# Tuning a nanobody against ribosomal protein bS20

The target is small ribosomal subunit protein bS20 from Synechococcus sp.

Target sequence: MANNKSSKKRVEIGERNRLQNKAYKSALRTLMKRCFTACSAYIEAPGDEAKTTLTTSLNAAFSKIDKAVKRGVMHRNAGAHQKSRLSIAVKRAIEPSVS

Starting nanobody, numbered sequentially along the chain: QVQLQESGGGSVQPGGSLTLSCAASGYAPDVLRTGWFRQAPGKENEGVAAIYIKSGRTTYADSVKGRFTISRDNAKDTVYLRMNSLKPEDTAIYYCASLRFDPEREEYYTYWGQGTQVTVSS

A model of the two together, with the target as the first chain:
């Protein structure tokens, strides 16, 4: 005889986990886009304020990636790949333009 | 895909002038900065001048300040390098380079032209 309460609870837990993972990935995507936007803004107008915005957005995206890996939402290798993409973009943004 | 084509190179005597053009064609992600680079035989690639598209800000290497002027024609998507008071040490292959962002790939690319020869002989 199937346990309807136990089966219903597993379905509800599975749906909550799926929704939380989707929300987490969407938030990470937003933070990454914000970091790329900050890189482009720094390239167009270098300065202390633009560098602070860039650094803050990079740190926020890194923190979200680390938490995603810790929670099992993202594999460690995927997290490292995303951090590498962000690091490369930041390095290109702060490099001297005429050299 | 963006294609960059330089033109306007040639031979001039010292003190002469040339204007280089860099025309962009094809699909172009957002342009952030377009610049000129040069490479003399046996030397490293050297940045010469750049123009930032949104702000219009320009930068120049110290060796060319006061002699070279970078400008942009928005209507033609063309960047110019006006070179005055040319010296033999300005002899090099000049490359146009465009820093662009591809939002689909979320990557920055530098697109290079094929180069145009500038020779200043004394």
């Amino acid at each position: 005889m199937a346990n309807n309460k136990s089966s219903k609870k597993r379905v509800e837990i599975g749906e909550r986990n799926r929704l939380q993972n989707k929300a987490y990935k969407s938030a990470l995507r937003t933070l990454m886009k914000r970091c790329f936007t900050a890189c482009s803004a720094y390239i167009e107008a270098p300065g202390d304020e633009a560098k602070t915005t860039l650094t803050t957005s990079l740190n926020a995206a890194f923190s979200k990636i680390d938490k995603a890996v810790k929670r099992g939402v993202m594999h460690r290798n995927a997290g490292a790949h995303q951090k590498s993409r962000l690091s490369i973009a930041v390095k290109r943004a702060i490099e001297p333009s005429v050299s | 895909q963006v294609q960059l084509q330089e033109s306007g190179g040639g031979s001039v005597q010292p003190g002469g002038s040339l204007t280089l053009s860099c025309a962009a064609s094809g699909y172009a992600p957002d342009v952030l900065r377009t610049g000129w680079f040069r490479q003399a035989p046996g030397k490293e690639n050297e940045g010469v001048a750049a123009i930032y598209i949104k702000s219009g800000r320009t930068t120049y290497a110290d060796s060319v300040k006061g002699r070279f002027t970078i400008s942009r024609d928005n209507a033609k998507d063309t960047v110019y390098l006006r070179m005055n008071s040319l010296k033999p040490e300005d002899t090099a292959i000049y490359y146009c380079a465009s820093l662009r962002f591809d939002p689909e790939r979320e990557e920055y690319y530098t697109y290079w032209g094929q180069g145009t020869q500038v020779t200043v002989s004394s």

Every structure and binding effect here is a computer prediction, not a measurement.

## 1. V31T/Y108G

Q: Does V31T/Y108G weaken or strengthen binding?

A: It weakens predicted binding. The binder gains a hydroxyl in CDR1 and loses an aromatic ring in CDR3. Neither it nor its parent, the starting design, docks reliably, so contacts can't explain why. The parent stays.

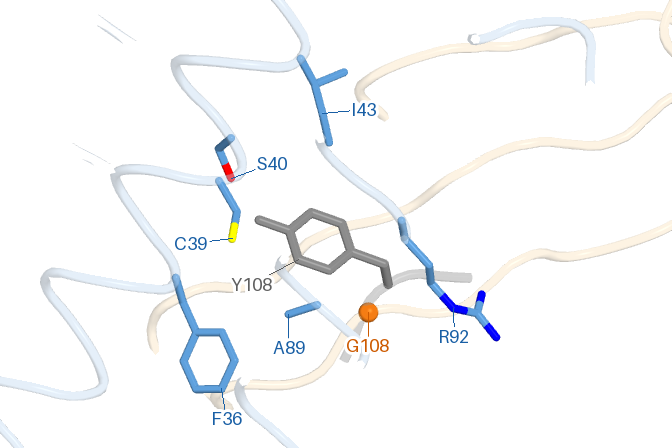
Y108G near target F36, S40 and R92, with the old side chain gray, the new one orange and target residues blue. Only one of the repeated predictions is pictured each time, with dashes for its possible hydrogen bonds; the text goes by what most predictions agree on, which may be fewer bonds.

## 2. R33E/Y52K

Q: Is binding preserved in the R33E/Y52K variant?

A: Yes, it's essentially preserved in the prediction. A charge reverses in CDR1 and a positive one appears in CDR2, but the binding mode remains uncertain. Neither swap is kept.

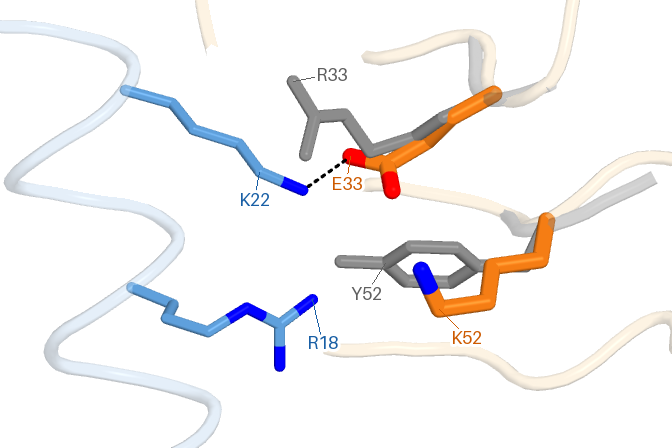
R33E/Y52K with target R18 and K22, the old binder laid onto the new pose.

## 3. R57S/F101M

Q: Would you expect R57S/F101M to loosen the binder's hold?

A: Yes, the modelled hold loosens. CDR2 loses a charge and CDR3 a ring, with no dependable contacts to show which matters. Both swaps are dropped.

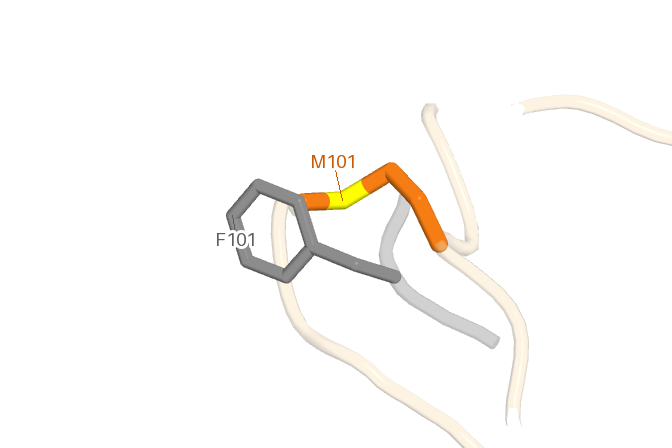
F101M, the old binder laid onto the new pose, with no target residue close enough to draw.

## 4. A50S/F101L

Q: What's the verdict on A50S/F101L: tighter, looser or the same?

A: Looser, as computed, so the parent stays. CDR2 gains a hydroxyl, and binder F101 again turns nonaromatic. The ring may matter, but both tests include a second swap and lack a reliable pose.

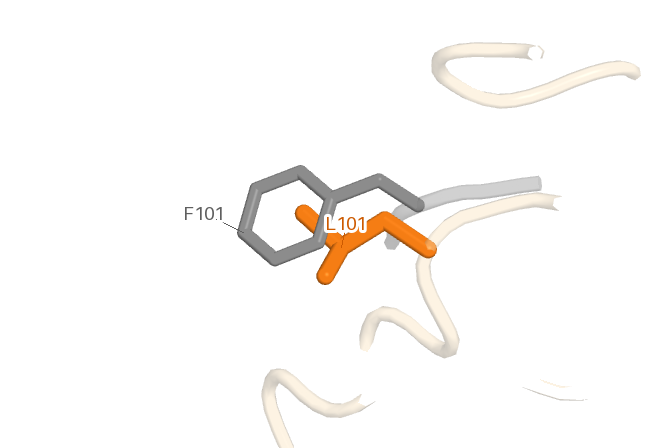
F101L, the old binder laid onto the new pose, with no target residue within drawing range.

## 5. R33N/Y108M

Q: Does R33N/Y108M weaken or strengthen binding?

A: It's predicted to weaken it. A neutral amide replaces the CDR1 arginine, and a flexible chain replaces the CDR3 tyrosine. Docking is still unresolved, and both swaps are discarded.

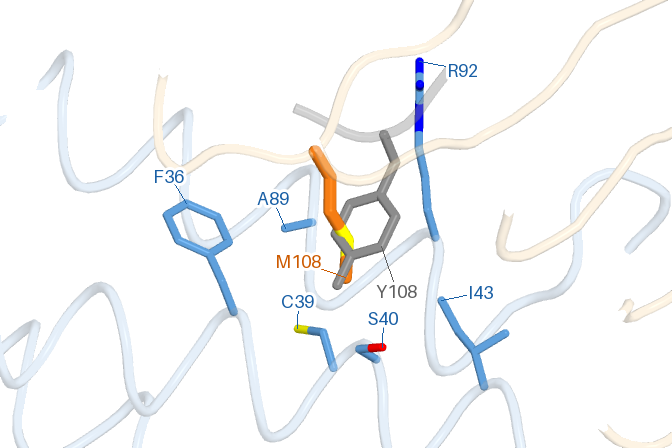
Y108M near target F36, S40, I43 and R92.

## 6. R33I

Q: Is binding preserved with R33I?

A: No, predicted binding is reduced, and the parent stays. Simply making this CDR1 position hydrophobic doesn't help, though there's no trustworthy interface to say why.

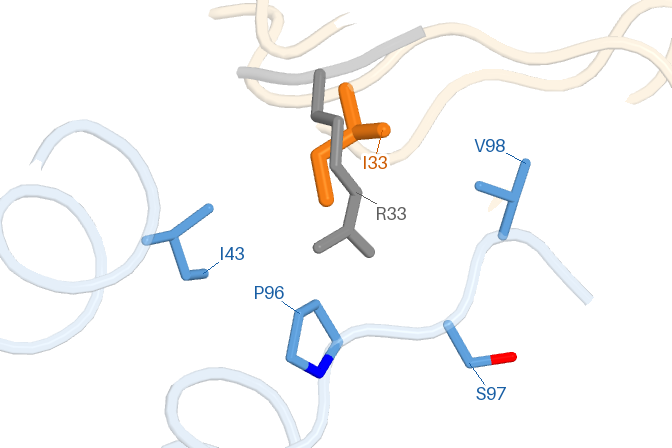
R33I near target I43, S97 and V98.

## 7. Y109D

Q: Would you expect Y109D to loosen the hold?

A: No, it tightens the predicted hold, and the variant becomes the parent. A credible pose emerges, with the new CDR3 aspartate just grazing target R92. A negative charge plausibly suits that arginine's surroundings, but so light a contact doesn't fully explain the gain.

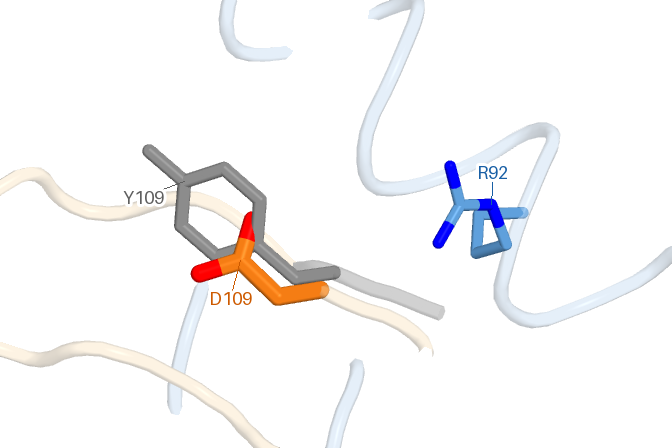
Y109D beside target R92.

## 8. Y52K/Y108Q

Q: Is Y52K/Y108Q tighter, looser or the same?

A: Much looser in the model, and it's dropped. In the parent, binder Y52 rests against target I43 and E44. Binder Y108 nestles among target C39, I43, A89 and R92 and hydrogen-bonds to the side chain and backbone of S40. With flexible polar chains replacing both rings, the pose becomes unreliable, perhaps because broad packing surfaces are gone.

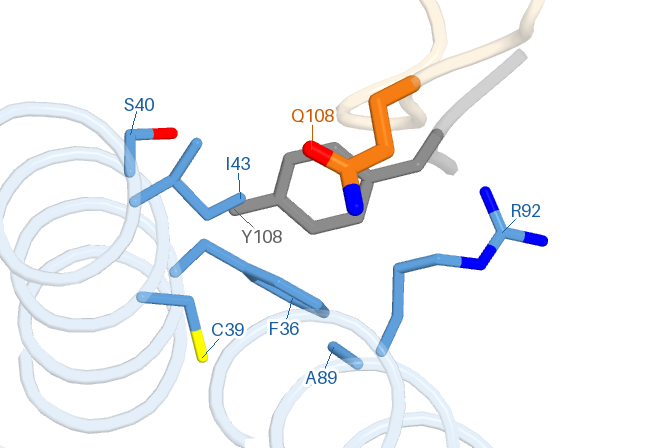
Y108Q laid onto the parent's pose, near target C39, S40, I43 and R92.

## 9. R33Y/E106I

Q: Does R33Y/E106I weaken or strengthen binding?

A: It strengthens predicted binding greatly, giving a new parent. Binder Y33 keeps the arginine's hydrogen bond to target S97 and adds packing against I43. In CDR3, E106 lay against target F36 and formed a salt bridge with R85. I106 instead meets R29, M32, K33 and F36, and hydrogen-bonds to R85 through its backbone. Isoleucine probably suits this helical patch because even arginine and lysine have greasy stems.

Nearby, binder E107 takes over the R85 salt bridge, L99 settles against target R92, and the E104 backbone bonds to target R29. Binder Y108 gives up target C39 and I43. The two swaps share the credit.

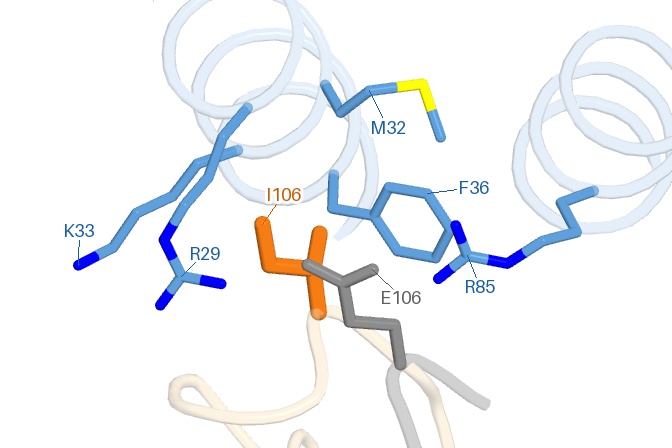
E106I among target R29, M32, K33, F36 and R85.

## 10. L99I/I106W

Q: Is binding preserved in L99I/I106W?

A: No, computed binding falls sharply, so the parent stays. Binder L99 had leaned on target R92 and I106 on the patch around F36, but the variant has no convincing pose. Tryptophan may be too bulky, or the shifted branch at position 99 may fit poorly.

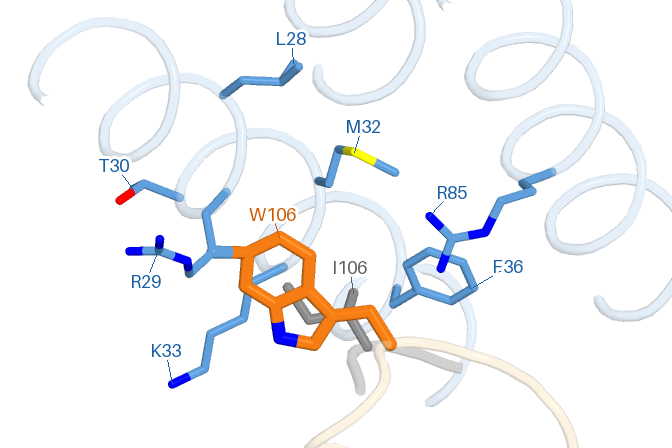
I106W near target R29, M32, K33 and F36.

## 11. R57I/T59R

Q: Would you expect R57I/T59R to loosen the hold?

A: Yes, the predicted hold loosens greatly, and both CDR2 swaps are dropped. Binder R57 had touched target P46 and hydrogen-bonded to the backbone of I43 and E44, while binder T59 only brushed target V98. Isoleucine's side chain can't make those bonds, and the new arginine may crowd the target's tail. Either could explain why docking becomes uncertain.

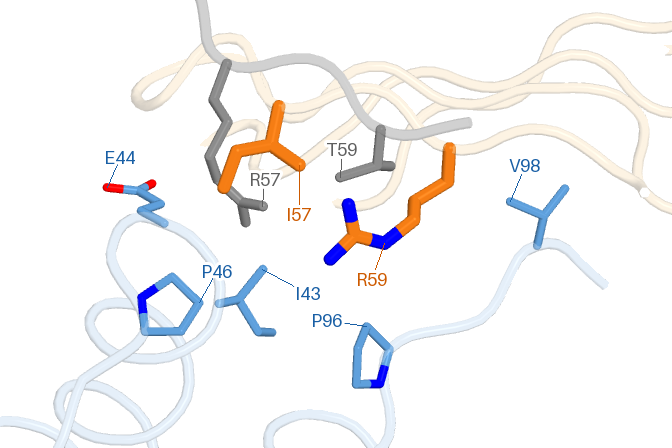
R57I/T59R near target I43, E44, P46 and V98.

## 12. Y33T/F101E

Q: What's the verdict on Y33T/F101E?

A: Far looser, by prediction, with no dependable pose. Binder Y33 had contacted target I43 and S97, and binder F101 had rested on target F36. Threonine likely lacks the reach, while glutamate puts a charge against a nonpolar ring. The parent stays.

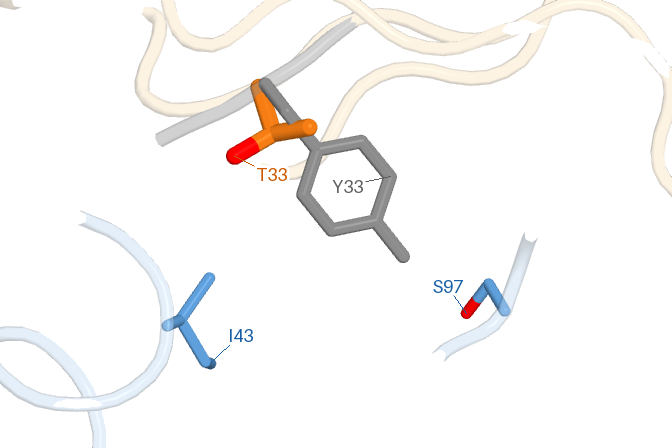
Y33T laid onto the parent's pose, with target I43 and S97.

## 13. L99H/I106L

Q: Does L99H/I106L weaken or strengthen binding?

A: It weakens modelled binding greatly and isn't kept. Binder H99 loses leucine's contact with target R92 and finds no lasting replacement. Binder L106 keeps target K33, F36 and the R85 backbone-mediated bond, but loses R29 and M32.

Binder P103 gains a backbone bond to target R29, yet F37 leaves target S97, and Y108 loses target R92 and its bond to the S40 backbone. Side-chain shape seems to matter here, though neither swap is tested alone.

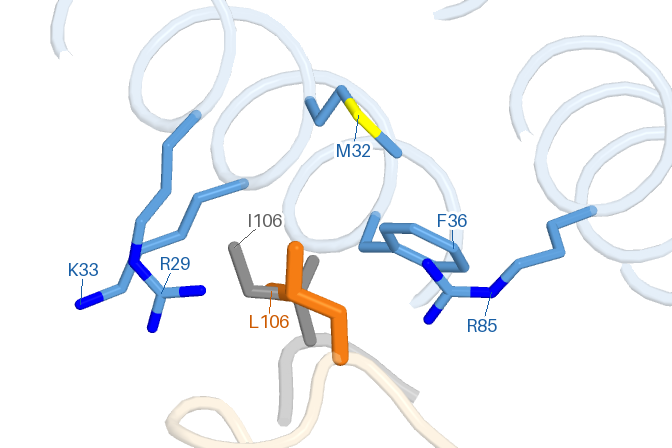
I106L near target R29, M32, K33, F36 and R85.

## 14. Y52H/Y108F

Q: Is binding preserved in Y52H/Y108F?

A: No, it's predicted to drop steeply, and the parent stays. Binder Y108 had lain against target F36, A89 and R92, hydrogen-bonding to S40 and the backbone of F36 and S40. Phenylalanine lacks the hydroxyl for such bonds. Histidine may also cover target I43 less well than binder Y52 did, so either swap could account for the lost pose.

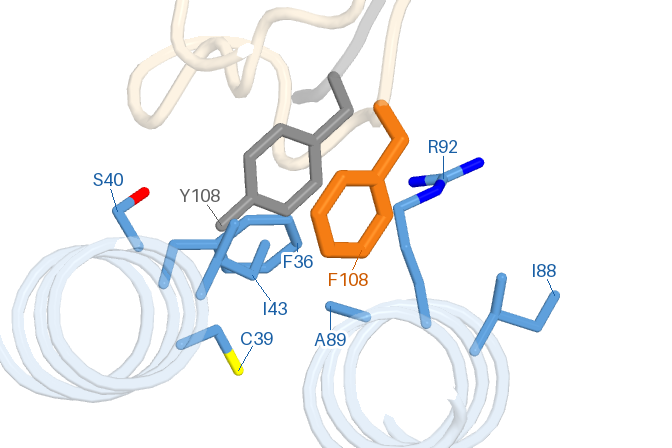
Y108F laid onto the parent's pose, near target F36, S40, A89 and R92.

## 15. A50M/T110D

Q: Would you expect A50M/T110D to loosen the hold?

A: No, the computed hold tightens, and both swaps carry forward. In CDR2, A50 hardly reached target V98, whereas the longer methionine sits against it. In CDR3, T110 had no lasting contact, whereas D110 forms a salt bridge with target R92. Either addition could drive the gain.

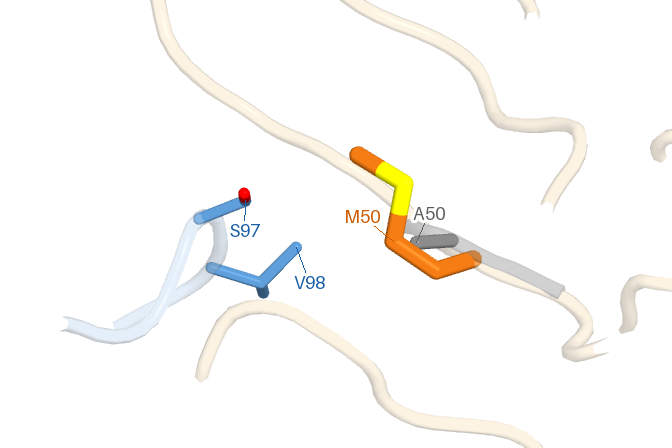
A50M beside target S97 and V98.

## 16. E104W

Q: Is E104W tighter, looser or the same?

A: Much looser in the prediction, so the parent stays. Binder E104 had held target R29 through a salt bridge and a backbone hydrogen bond. Tryptophan removes the charge and adds bulk, and no reliable pose remains. This lone swap suggests that glutamate's charge, smaller size or both matter.

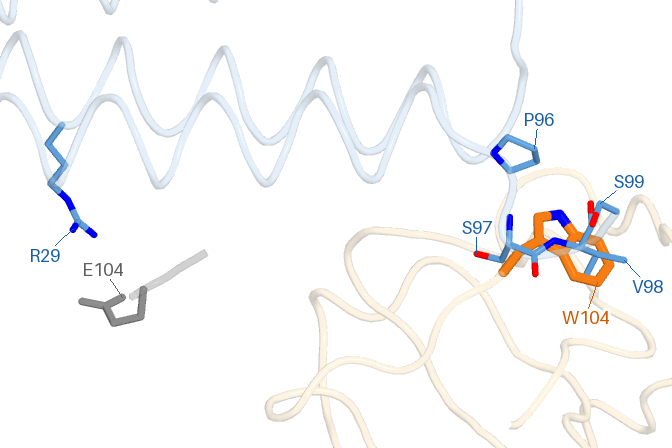
E104W laid onto the parent's pose, with target R29 and tail residues P96 to S99.

## 17. L32V/Y52F

Q: Does L32V/Y52F weaken or strengthen binding?

A: It strengthens predicted binding, and both swaps are kept. In CDR1, V32 only skims target S40, where leucine had pressed against it. Binder F52 keeps tyrosine's contacts with target I43 and E44, so the hydroxyl looks dispensable.

Elsewhere, binder G47 gains a backbone-to-backbone bond with target S97, M50 reaches S97 too, and Y108 regains target C39. Binder R57 loses its bond to the target's I43 backbone. The gain may come from this resettling, since the swapped residues add no contacts.

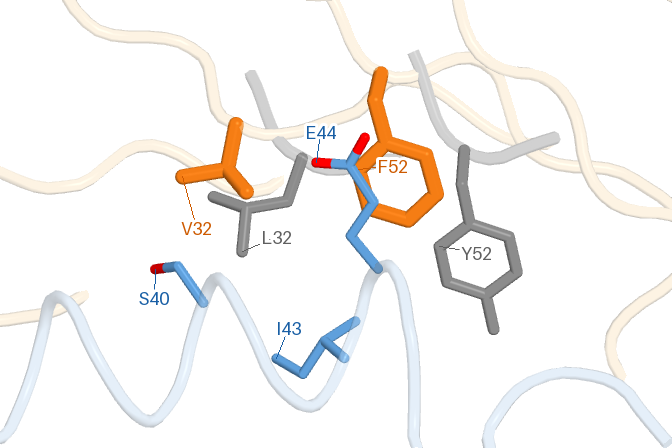
L32V/Y52F near target S40, I43 and E44.

## What bS20 wants from a binder

The best design carries L32V/R33Y/A50M/Y52F/E106I/Y109D/T110D. Its interface is confidently modelled, and it's predicted to bind far better than the start.

Final sequence: QVQLQESGGGSVQPGGSLTLSCAASGYAPDVVYTGWFRQAPGKENEGVAMIFIKSGRTTYADSVKGRFTISRDNAKDTVYLRMNSLKPEDTAIYYCASLRFDPERIEYDDYWGQGTQVTVSS

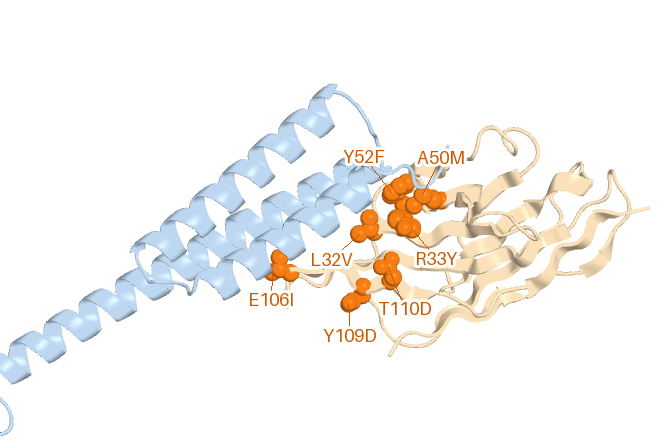
The final complex, with the target pale blue, the binder pale orange and the changed side chains as orange spheres.

The predictions favor well-fitted hydrophobic side chains against the target's helices. Binder I106 covers target R29, M32, K33 and F36, while F101 adds a ring against F36 and L99 leans on R92. Binder Y108 both packs against target F36, C39 and A89 and hydrogen-bonds to S40. Binder Y33 and F52 supply rings against target I43, with Y33 now also bonding to R92.

They also favor acids near the target's arginines: binder E104 by R29, E107 paired with R85, D110 paired with R92, and aspartate at 109. The CDR3 backbone adds hydrogen bonds to R29 and R85. Binder S55 and R57 meet target E44. The target's tail, S97 to S99, takes a long nonpolar side chain in binder M50 and backbone bonds from framework G47 and D62.

The predictions argue against tryptophan at binder 104 or 106, replacing F101, Y108 or R57, reshaping L99 and I106, and trading the rings at 33 and 52 for small or polar residues. Most of those warnings come from paired swaps, so they're less certain for any single position.